Interviewer: The target is an RNA polymerase alpha subunit C-terminal domain-containing protein from Sphingobium yanoikuyae: MENRNPPEESAIIDSIVSLLGKLPVERIQPALARIHRQLGDTQGAPVADPSIHQLHCWGRISTRSCMALDYYGIQNFDLGHHQHVHLSHVASMTPRELAKVANLGALCCHEIIGILADYGWRLRDAHDLPAIMTRNTGNVRQWLAEEQAKRQASDDRNHALLREKADEGLTWEALADRHGLSAAPLRARLAAFERNMQYREANPLPATIGESARADARNGA
The starting design is a 65-residue minibinder: DDLKTKAKFLKKLFHYYFGEYAEEFVKKLNELVDSGKFTKEVFKEILKGFAKEYGDDFDDFADFF

The predicted pose of the binder on its target:
């Protein structure tokens, strides 16, 4: 079946073959090996390099993926406790390396690959996927939606609790008692949430490729 | 090696969850490390404390360490 390629693809392939044909024959194999290696490592231009911490604060990545990568990064990227894993660090990993990160299952691996793609990154040698990443995980989209809904519900609940405390002048004990909670853990949770809100304000998340395209369409229309 | 990684990881958590008060907890952690009292069991107890305080997502990490 000779016409399986789109016309544009066929023209590109013909051009590549024509250019390779200008090389001495003994250089063709090394050139092909180099091209294969570079295409495996070459990605579209990344549009931003947010940290995993930043993505987590904004609810774009699961806590499981965030903590697993943070732990991995200490040993494998020589990061101190004030330094965060960035998408550029994750992109330096092969799929086999990612699959071996402790406490990452197939769903988390798919989550991380999707986030890389959202910002124009991909794993090194992305063509070499281990079996765990090629298994049909038919619920990836559903799982991602559920994780995001869970984090949004948590944010909404925390906002509501802080508003209630402020509006009614409640002590931590009175607020906790009203909701059947322990005061010290509630106070600690809401203090961390407030610091997270301050962090988001100081560290706005860069737009993804898709978000930039939608913004451009609105402005260009 | 592994205990060093665990100590650095806890310092990340302290800075994330305690903000400007993290240095007090870092100092206490360093005292445990320097005195040889920081063990895998102590690490798990500290992490369980975080799970109790910040609960929602930490339950999945029972087997992490």
């Amino acid at each position: 079946m000779e016409n399986r390629n789109p016309p544009e693809e066929s023209a590109i392939i013909d051009s590549i073959v024509s250019l390779l044909g200008k090389l001495p024959v003994e250089r063709i194999q090394p050139a092909l090996a180099r091209i294969h290696r570079q295409l495996g490592d070459t990605q579209g231009a990344p549009v931003a390099d947010p940290s995993i911490h930043q993505l987590h604060c904004w609810g774009r990545i699961s806590t499981r993926s965030c903590m697993a990568l943070d732990y991995y990064g200490i040993q494998n990227f020589d990061l101190g406790h004030h330094q965060h894993v960035h998408l550029s660090h994750v992109a330096s990993m092969t799929p086999r390396e990612l699959a071996k990160v402790a406490n990452l299952g197939a769903l988390c691996c798919h989550e991380i690959i999707g986030i890389l793609a959202d910002y124009g990154w991909r794993l090194r040698d992305a063509h070499d996927l281990p079996a765990i990443m090629t298994r049909n995980t038919g619920n990836v989209r559903q799982w991602l939606a559920e994780e995001q809904a869970k984090r949004q519900a948590s944010d909404d609940r925390n906002h509501a609790l802080l508003r209630e405390k402020a509006d009614e002048g409640l002590t931590w004990e009175a607020l906790a008692d009203r909701h059947g909670l322990s005061a010290a853990p509630l106070r600690a949770r809401l203090a961390a949430f407030e610091r997270n809100m301050q962090y988001r304000e100081a560290n706005p998340l860069p737009a993804t490729i898709g978000e930039s395209a939608r913004a451009d369409a609105r402005n260009g229309a | 090696d592994d205990l060093k990684t665990k100590a650095k990881f806890l310092k990340k958590l302290f800075h994330y969850y305690f903000g400007e008060y993290a240095e007090e907890f870092v100092k206490k952690l360093n005292e445990l490390v320097d005195s040889g009292k920081f063990t895998k069991e102590v690490f798990k107890e500290i992490l369980k404390g975080f799970a109790k305080e910040y609960g929602d997502d930490f339950d999945d990490f029972a087997d992490f360490f």
How does it sit?

Designer: Its first helix lies along target Met67, Asp70, Tyr71, Ile74 and the loop around His81. Its third helix meets target Pro185 to Ala192, and its fourth reaches target Arg64, Met67 and Asn103. Every structure and binding outcome here is computed, not measured.

Interviewer: Binder Lys12 touches target Asp70, Ile74 and His81 and hydrogen-bonds to the Gln83 backbone. What does Lys12His do?

Designer: It underperforms in silico. Histidine hydrogen-bonds to target Asp70 and the His81 backbone but loses Ile74 and Gln83. Lysine's reach and positive charge probably suit this site better.

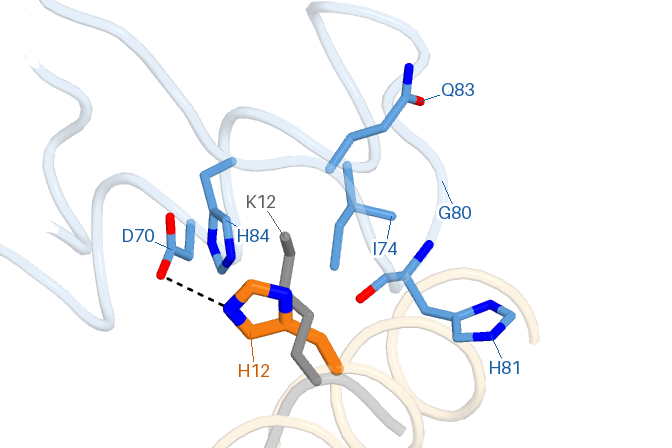
Lys12His near target Asp70, His81 and Gln83, with the old side chain gray, the new one orange and target residues blue. Each close-up shows one of several predicted models, with close polar atoms joined by dashes; the discussion ignores those that don't recur across predictions.

Interviewer: And Tyr16Asp, where the tyrosine rests against target His53?

Designer: That is computed to be favorable and becomes the parent sequence, the best so far, on which further mutations build. Aspartate keeps target His53 and adds a hydrogen bond to His84, which may outweigh the like charge of nearby Asp70.

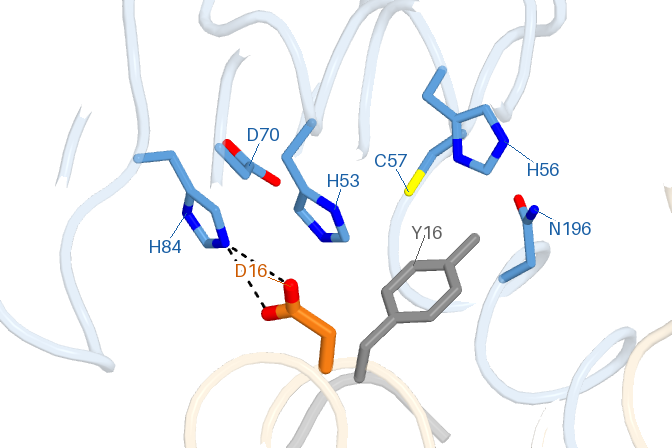
Tyr16Asp among target His53, Asp70 and His84.

Interviewer: In the fourth helix, Phe61 contacts target Met67 and Ala68. What about Phe61Tyr?

Designer: The prediction is essentially level, so the parent sequence stays. Tyrosine keeps target Met67 and trades Ala68 for Thr63, apparently an even exchange.

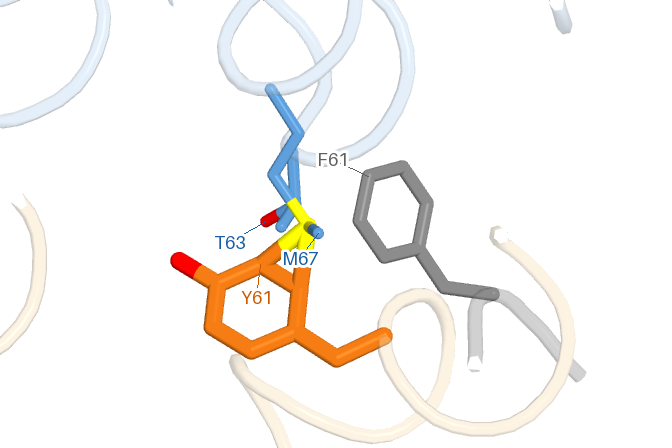
Phe61Tyr by target Thr63 and Met67, with the old binder overlaid on the new pose.

Interviewer: Nearby Phe64 leans on target Arg64 and Asn103. How does Phe64Leu fare?

Designer: It ties in silico and is not kept. Leucine reaches the same partners, suggesting the ring is dispensable.

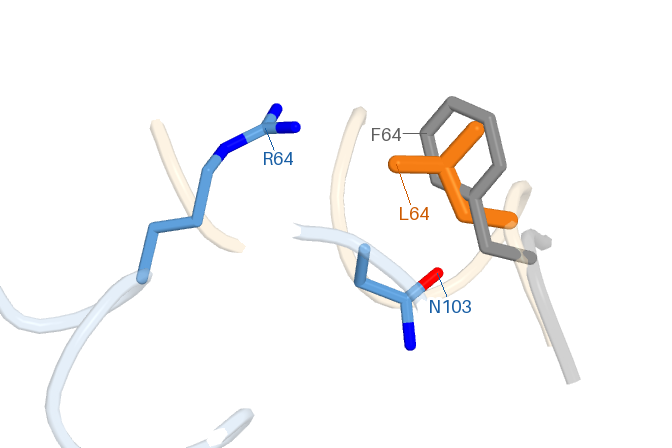
Phe64Leu beside target Arg64 and Asn103.

Interviewer: Take Asp1Leu + Asp16Ala + Asp60Ser. Asp16 engages target His53 and His84, while Asp1 and Asp60 only graze target Gln75 and Arg64, respectively.

Designer: The combination is computed to be strongly unfavorable. Leu1 brushes target Tyr71, Ser60 still grazes Arg64, and Ala16 hardly reaches His53. Losing the His84 hydrogen bond is a plausible cause, though no mutation is isolated.

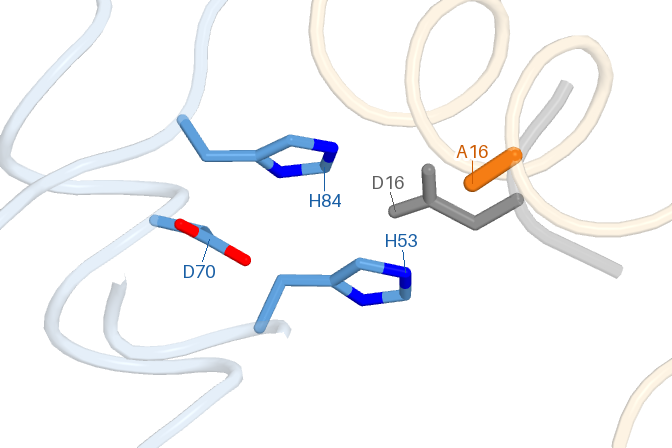
Asp16Ala near target His53, Asp70 and His84.

Interviewer: Tyr17 hydrogen-bonds to target His56, touches Met67 and bonds through its backbone to Arg195. What happens with Tyr17Asp?

Designer: The design underperforms badly in silico, with no reliable placement on the target. A short, charged side chain may be a poor substitute for a ring beside target Met67.

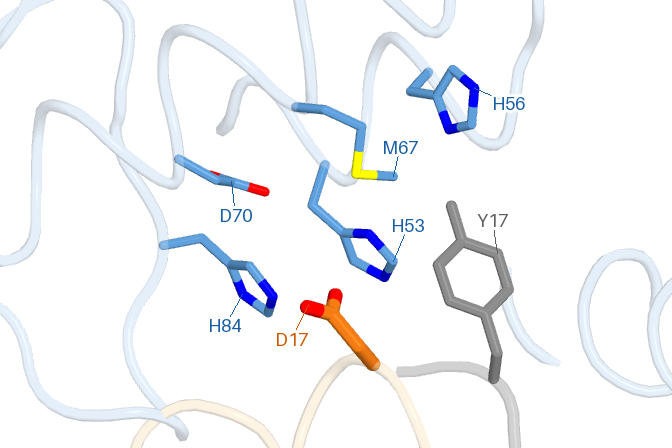
Tyr17Asp overlaid on the earlier pose, near target His56, Met67 and Asp70.

Interviewer: What about Thr5Ser? The threonine contacts target Tyr71, Ile74 and Gln75, hydrogen-bonding to the last.

Designer: It is computed to be unfavorable. Serine retains only the Gln75 contact, without the hydrogen bond. Threonine's methyl group probably helps fill the space against target Tyr71 and Ile74.

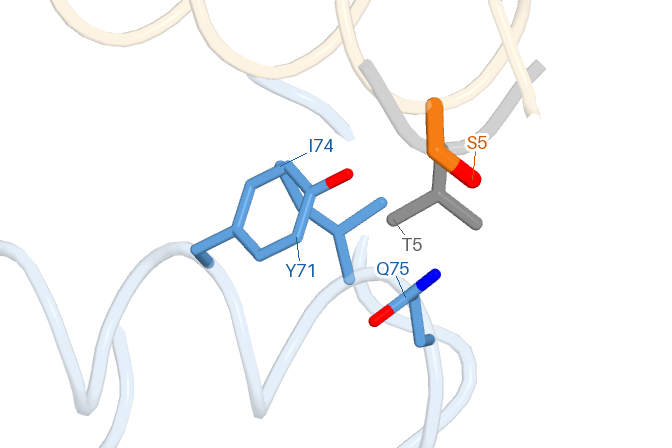
Thr5Ser beside target Tyr71, Ile74 and Gln75.

Interviewer: Phe9 sits among target Met67, Asp70, Tyr71 and Ile74. And Phe9His?

Designer: In silico it underperforms severely, and its pose is uncertain. This largely hydrophobic patch likely needs a less polar ring.

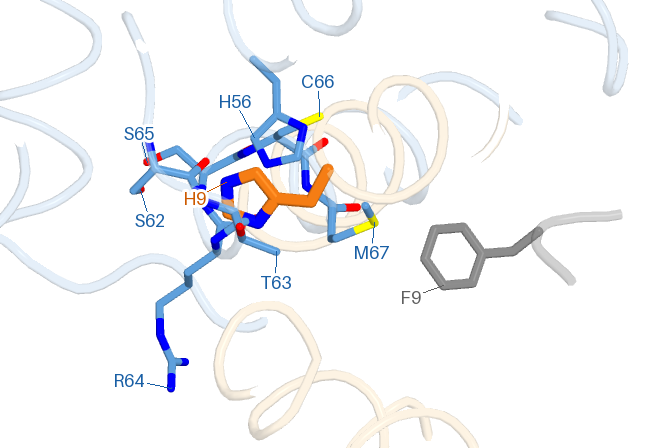
Phe9His overlaid on the earlier pose, with target His56, Thr63, Arg64 and Met67.

Interviewer: Consider Lys8Thr + Phe61Tyr + Phe65Ile. The old residues touch target Ile74, Met67 with Ala68, and Tyr71, respectively.

Designer: This design outperforms in silico and becomes the parent sequence. Thr8 adds target His81 to Ile74, and Tyr61 meets Thr63 and Met67. Ile65 only skims target Tyr71 and Asn103, while binder Phe64 gains Tyr71. Phe61Tyr alone is neutral, so the gain probably involves the other mutations or their combination.

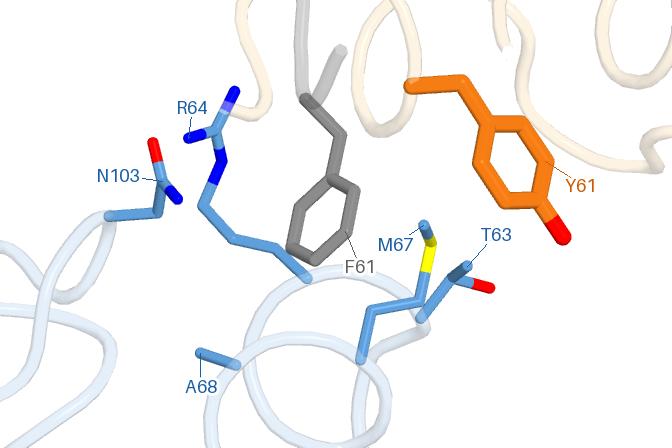
Phe61Tyr with target Thr63, Met67 and Ala68.

Interviewer: How about Lys12Trp + Asp16Ser + Gly19Asp? Lys12 now bonds to the backbone of target Gly80 as well as Gln83, Asp16 bonds to His84, and Gly19 grazes Arg195.

Designer: The computed result is strongly unfavorable. Trp12 keeps the Gln83 bond and gains target Met67 and His84, but loses Gly80 and Ile74. Ser16 scarcely reaches the histidines, and Asp19 remains peripheral. Losing the charges at binder positions 12 and 16 may matter, but their effects cannot be separated.

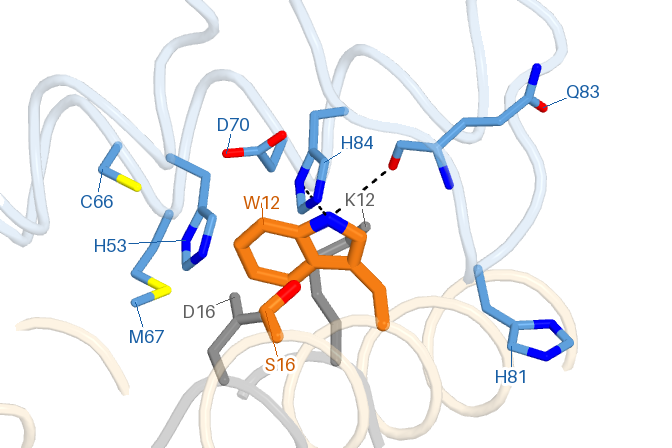
Lys12Trp and Asp16Ser near target His53, Asp70, His81 and His84.

Interviewer: Back to Phe9, against target Met67, Asp70, Tyr71 and Ile74. What does Phe9Val do?

Designer: It underperforms by a wide margin in silico. Valine reaches only target Tyr71, and binder Asp16 loses its His84 bond. Taken with the histidine result, this suggests the site needs both bulk and hydrophobicity.

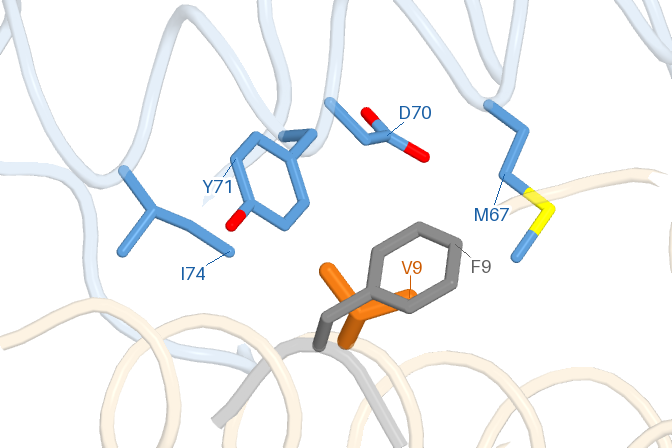
Phe9Val facing target Met67, Asp70, Tyr71 and Ile74.

Interviewer: And Lys12Ile, replacing the lysine that spans target Asp70, Ile74 and the His81 loop?

Designer: That is computed to be highly unfavorable. Isoleucine keeps target Ile74 and His81 but loses Asp70 and the backbone hydrogen bonds. Each replacement here removes a long, positively charged side chain, which seems to be what the site needs.

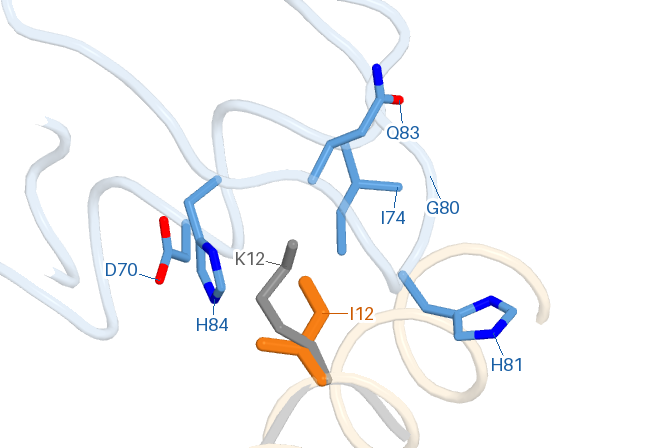
Lys12Ile among target Asp70, Ile74, Gly80, His81 and Gln83.

Interviewer: What of Thr8Gln + Glu53Asp + Phe64Ile? Thr8 touches target Ile74 and His81, Glu53 brushes Pro185, and Phe64 now covers Met67, Ala68, Tyr71 and Asn103.

Designer: Together they underperform in silico. Gln8 keeps target Ile74 and hydrogen-bonds to His81, Asp53 stays marginal, and Ile64 retains only Asn103. That thinner packing might contribute, but the cause is unresolved.

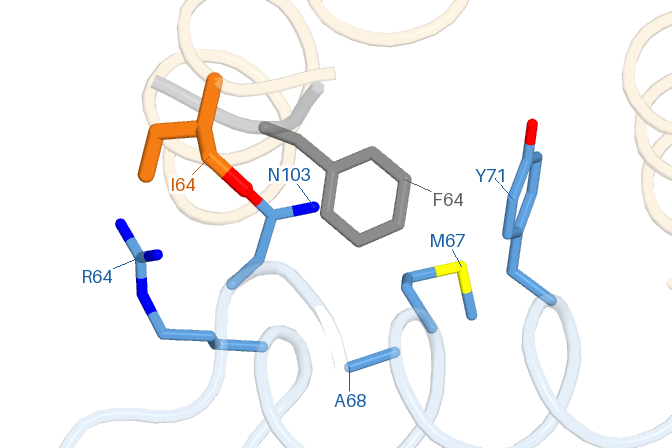
Phe64Ile near target Met67, Ala68, Tyr71 and Asn103.

Interviewer: Lys6 lies against target Tyr71 and hydrogen-bonds to it. Does Lys6Arg change anything?

Designer: The computed outcome hardly moves, so lysine stays. Arginine keeps the packing without the hydrogen bond, suggesting that bond is not essential.

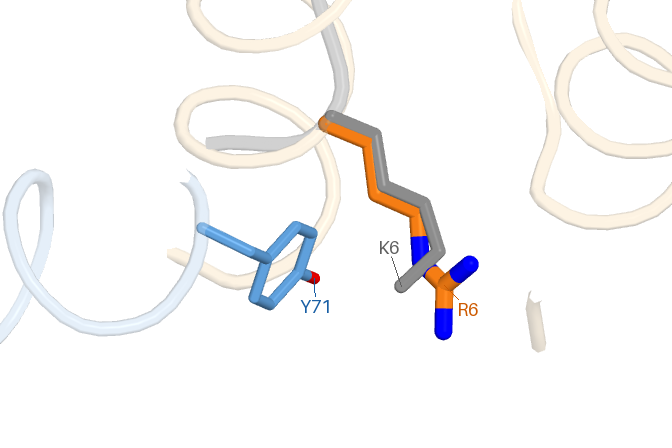
Lys6Arg beside target Tyr71.

Interviewer: Then there is Phe18Pro + Tyr54Ile + Phe64Leu. Phe18's backbone bonds to target Arg195, Tyr54 touches Ala188, and Phe64 spans Met67, Ala68, Tyr71 and Asn103.

Designer: It comes out roughly even in silico and is not carried forward. Pro18 preserves the backbone bond, Ile54 has no consistent partner, and Leu64 keeps target Tyr71 and Asn103. Binder Leu13 and Tyr17 gain contacts that may offset the losses.

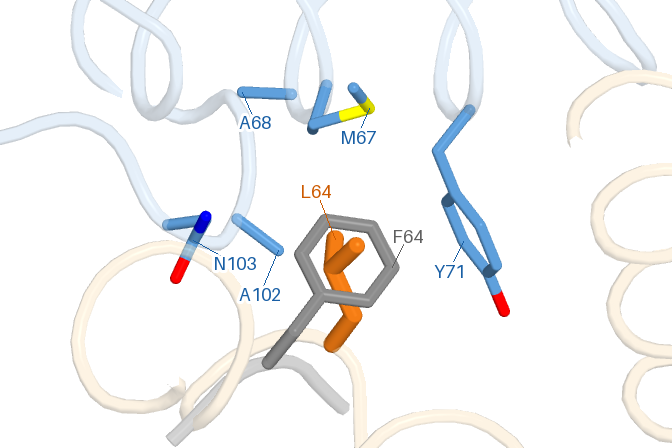
Phe64Leu near target Met67, Tyr71 and Asn103, with the old binder overlaid on the new pose.

Interviewer: Glu53 only brushes target Pro185. How does Glu53Lys fare?

Designer: It is computed to be neutral, leaving the parent sequence unchanged. Lysine is just as peripheral, which probably explains why reversing the charge matters little.

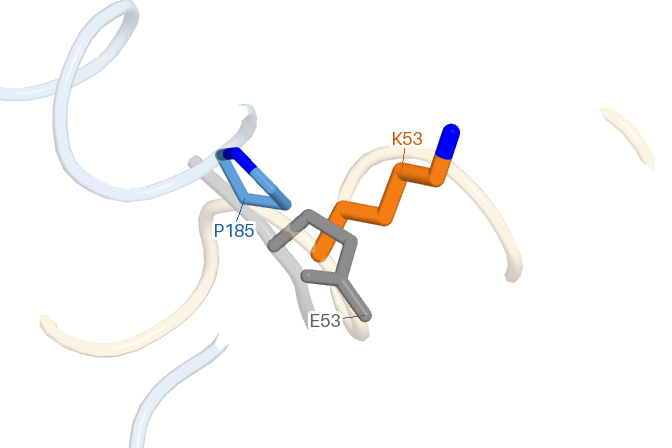
Glu53Lys near target Pro185.

Interviewer: And Asp63Gly, where the aspartate grazes target Asn103?

Designer: It outperforms in silico and is kept. Glycine also hardly touches target Asn103, so local contacts do not explain the gain. Elsewhere, binder Asp57 meets target Lys150, and the backbones of binder Glu53 and Asp59 bond to target Arg189 and Arg64, respectively. Glycine may let this region settle differently.

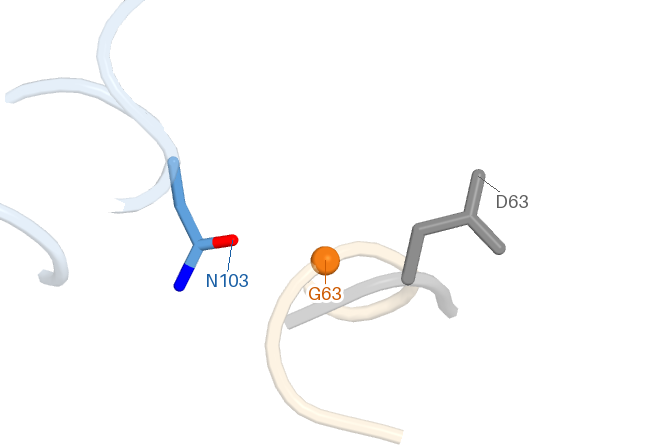
Asp63Gly near target Asn103.

Interviewer: Which design is best overall?

Designer: The one carrying Lys8Thr + Tyr16Asp + Phe61Tyr + Asp63Gly + Phe65Ile. It far outperforms the start in silico, with a confidently predicted interface: DDLKTKATFLKKLFHDYFGEYAEEFVKKLNELVDSGKFTKEVFKEILKGFAKEYGDDFDDYAGFI

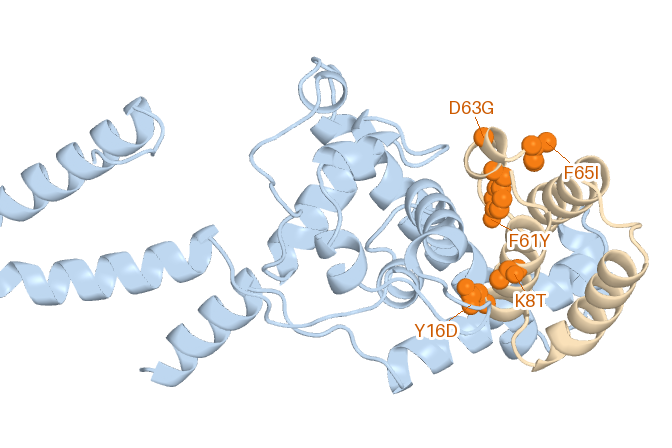
The final complex, with the target pale blue, the binder pale orange and the side chains that differ from the start as orange spheres.

Interviewer: What does this target want from a binder?

Designer: The predictions favor an interface carried by the binder's first helix. That means a large hydrophobic ring at position 9 against target Met67, Tyr71 and Ile74, with threonine alongside at 5. It also means lysine at 12, between target Asp70 and the His81 loop, aspartate at 16 for target His84, and tyrosine rather than aspartate at 17.

The binder's fourth helix adds an aromatic residue at 61 against target Met67, phenylalanine or leucine at 64, and glycine at 63. Positions 6 and 53 tolerate some change. The predictions argue against shrinking 5 or 9, making 9 polar, or giving up the lysine at 12.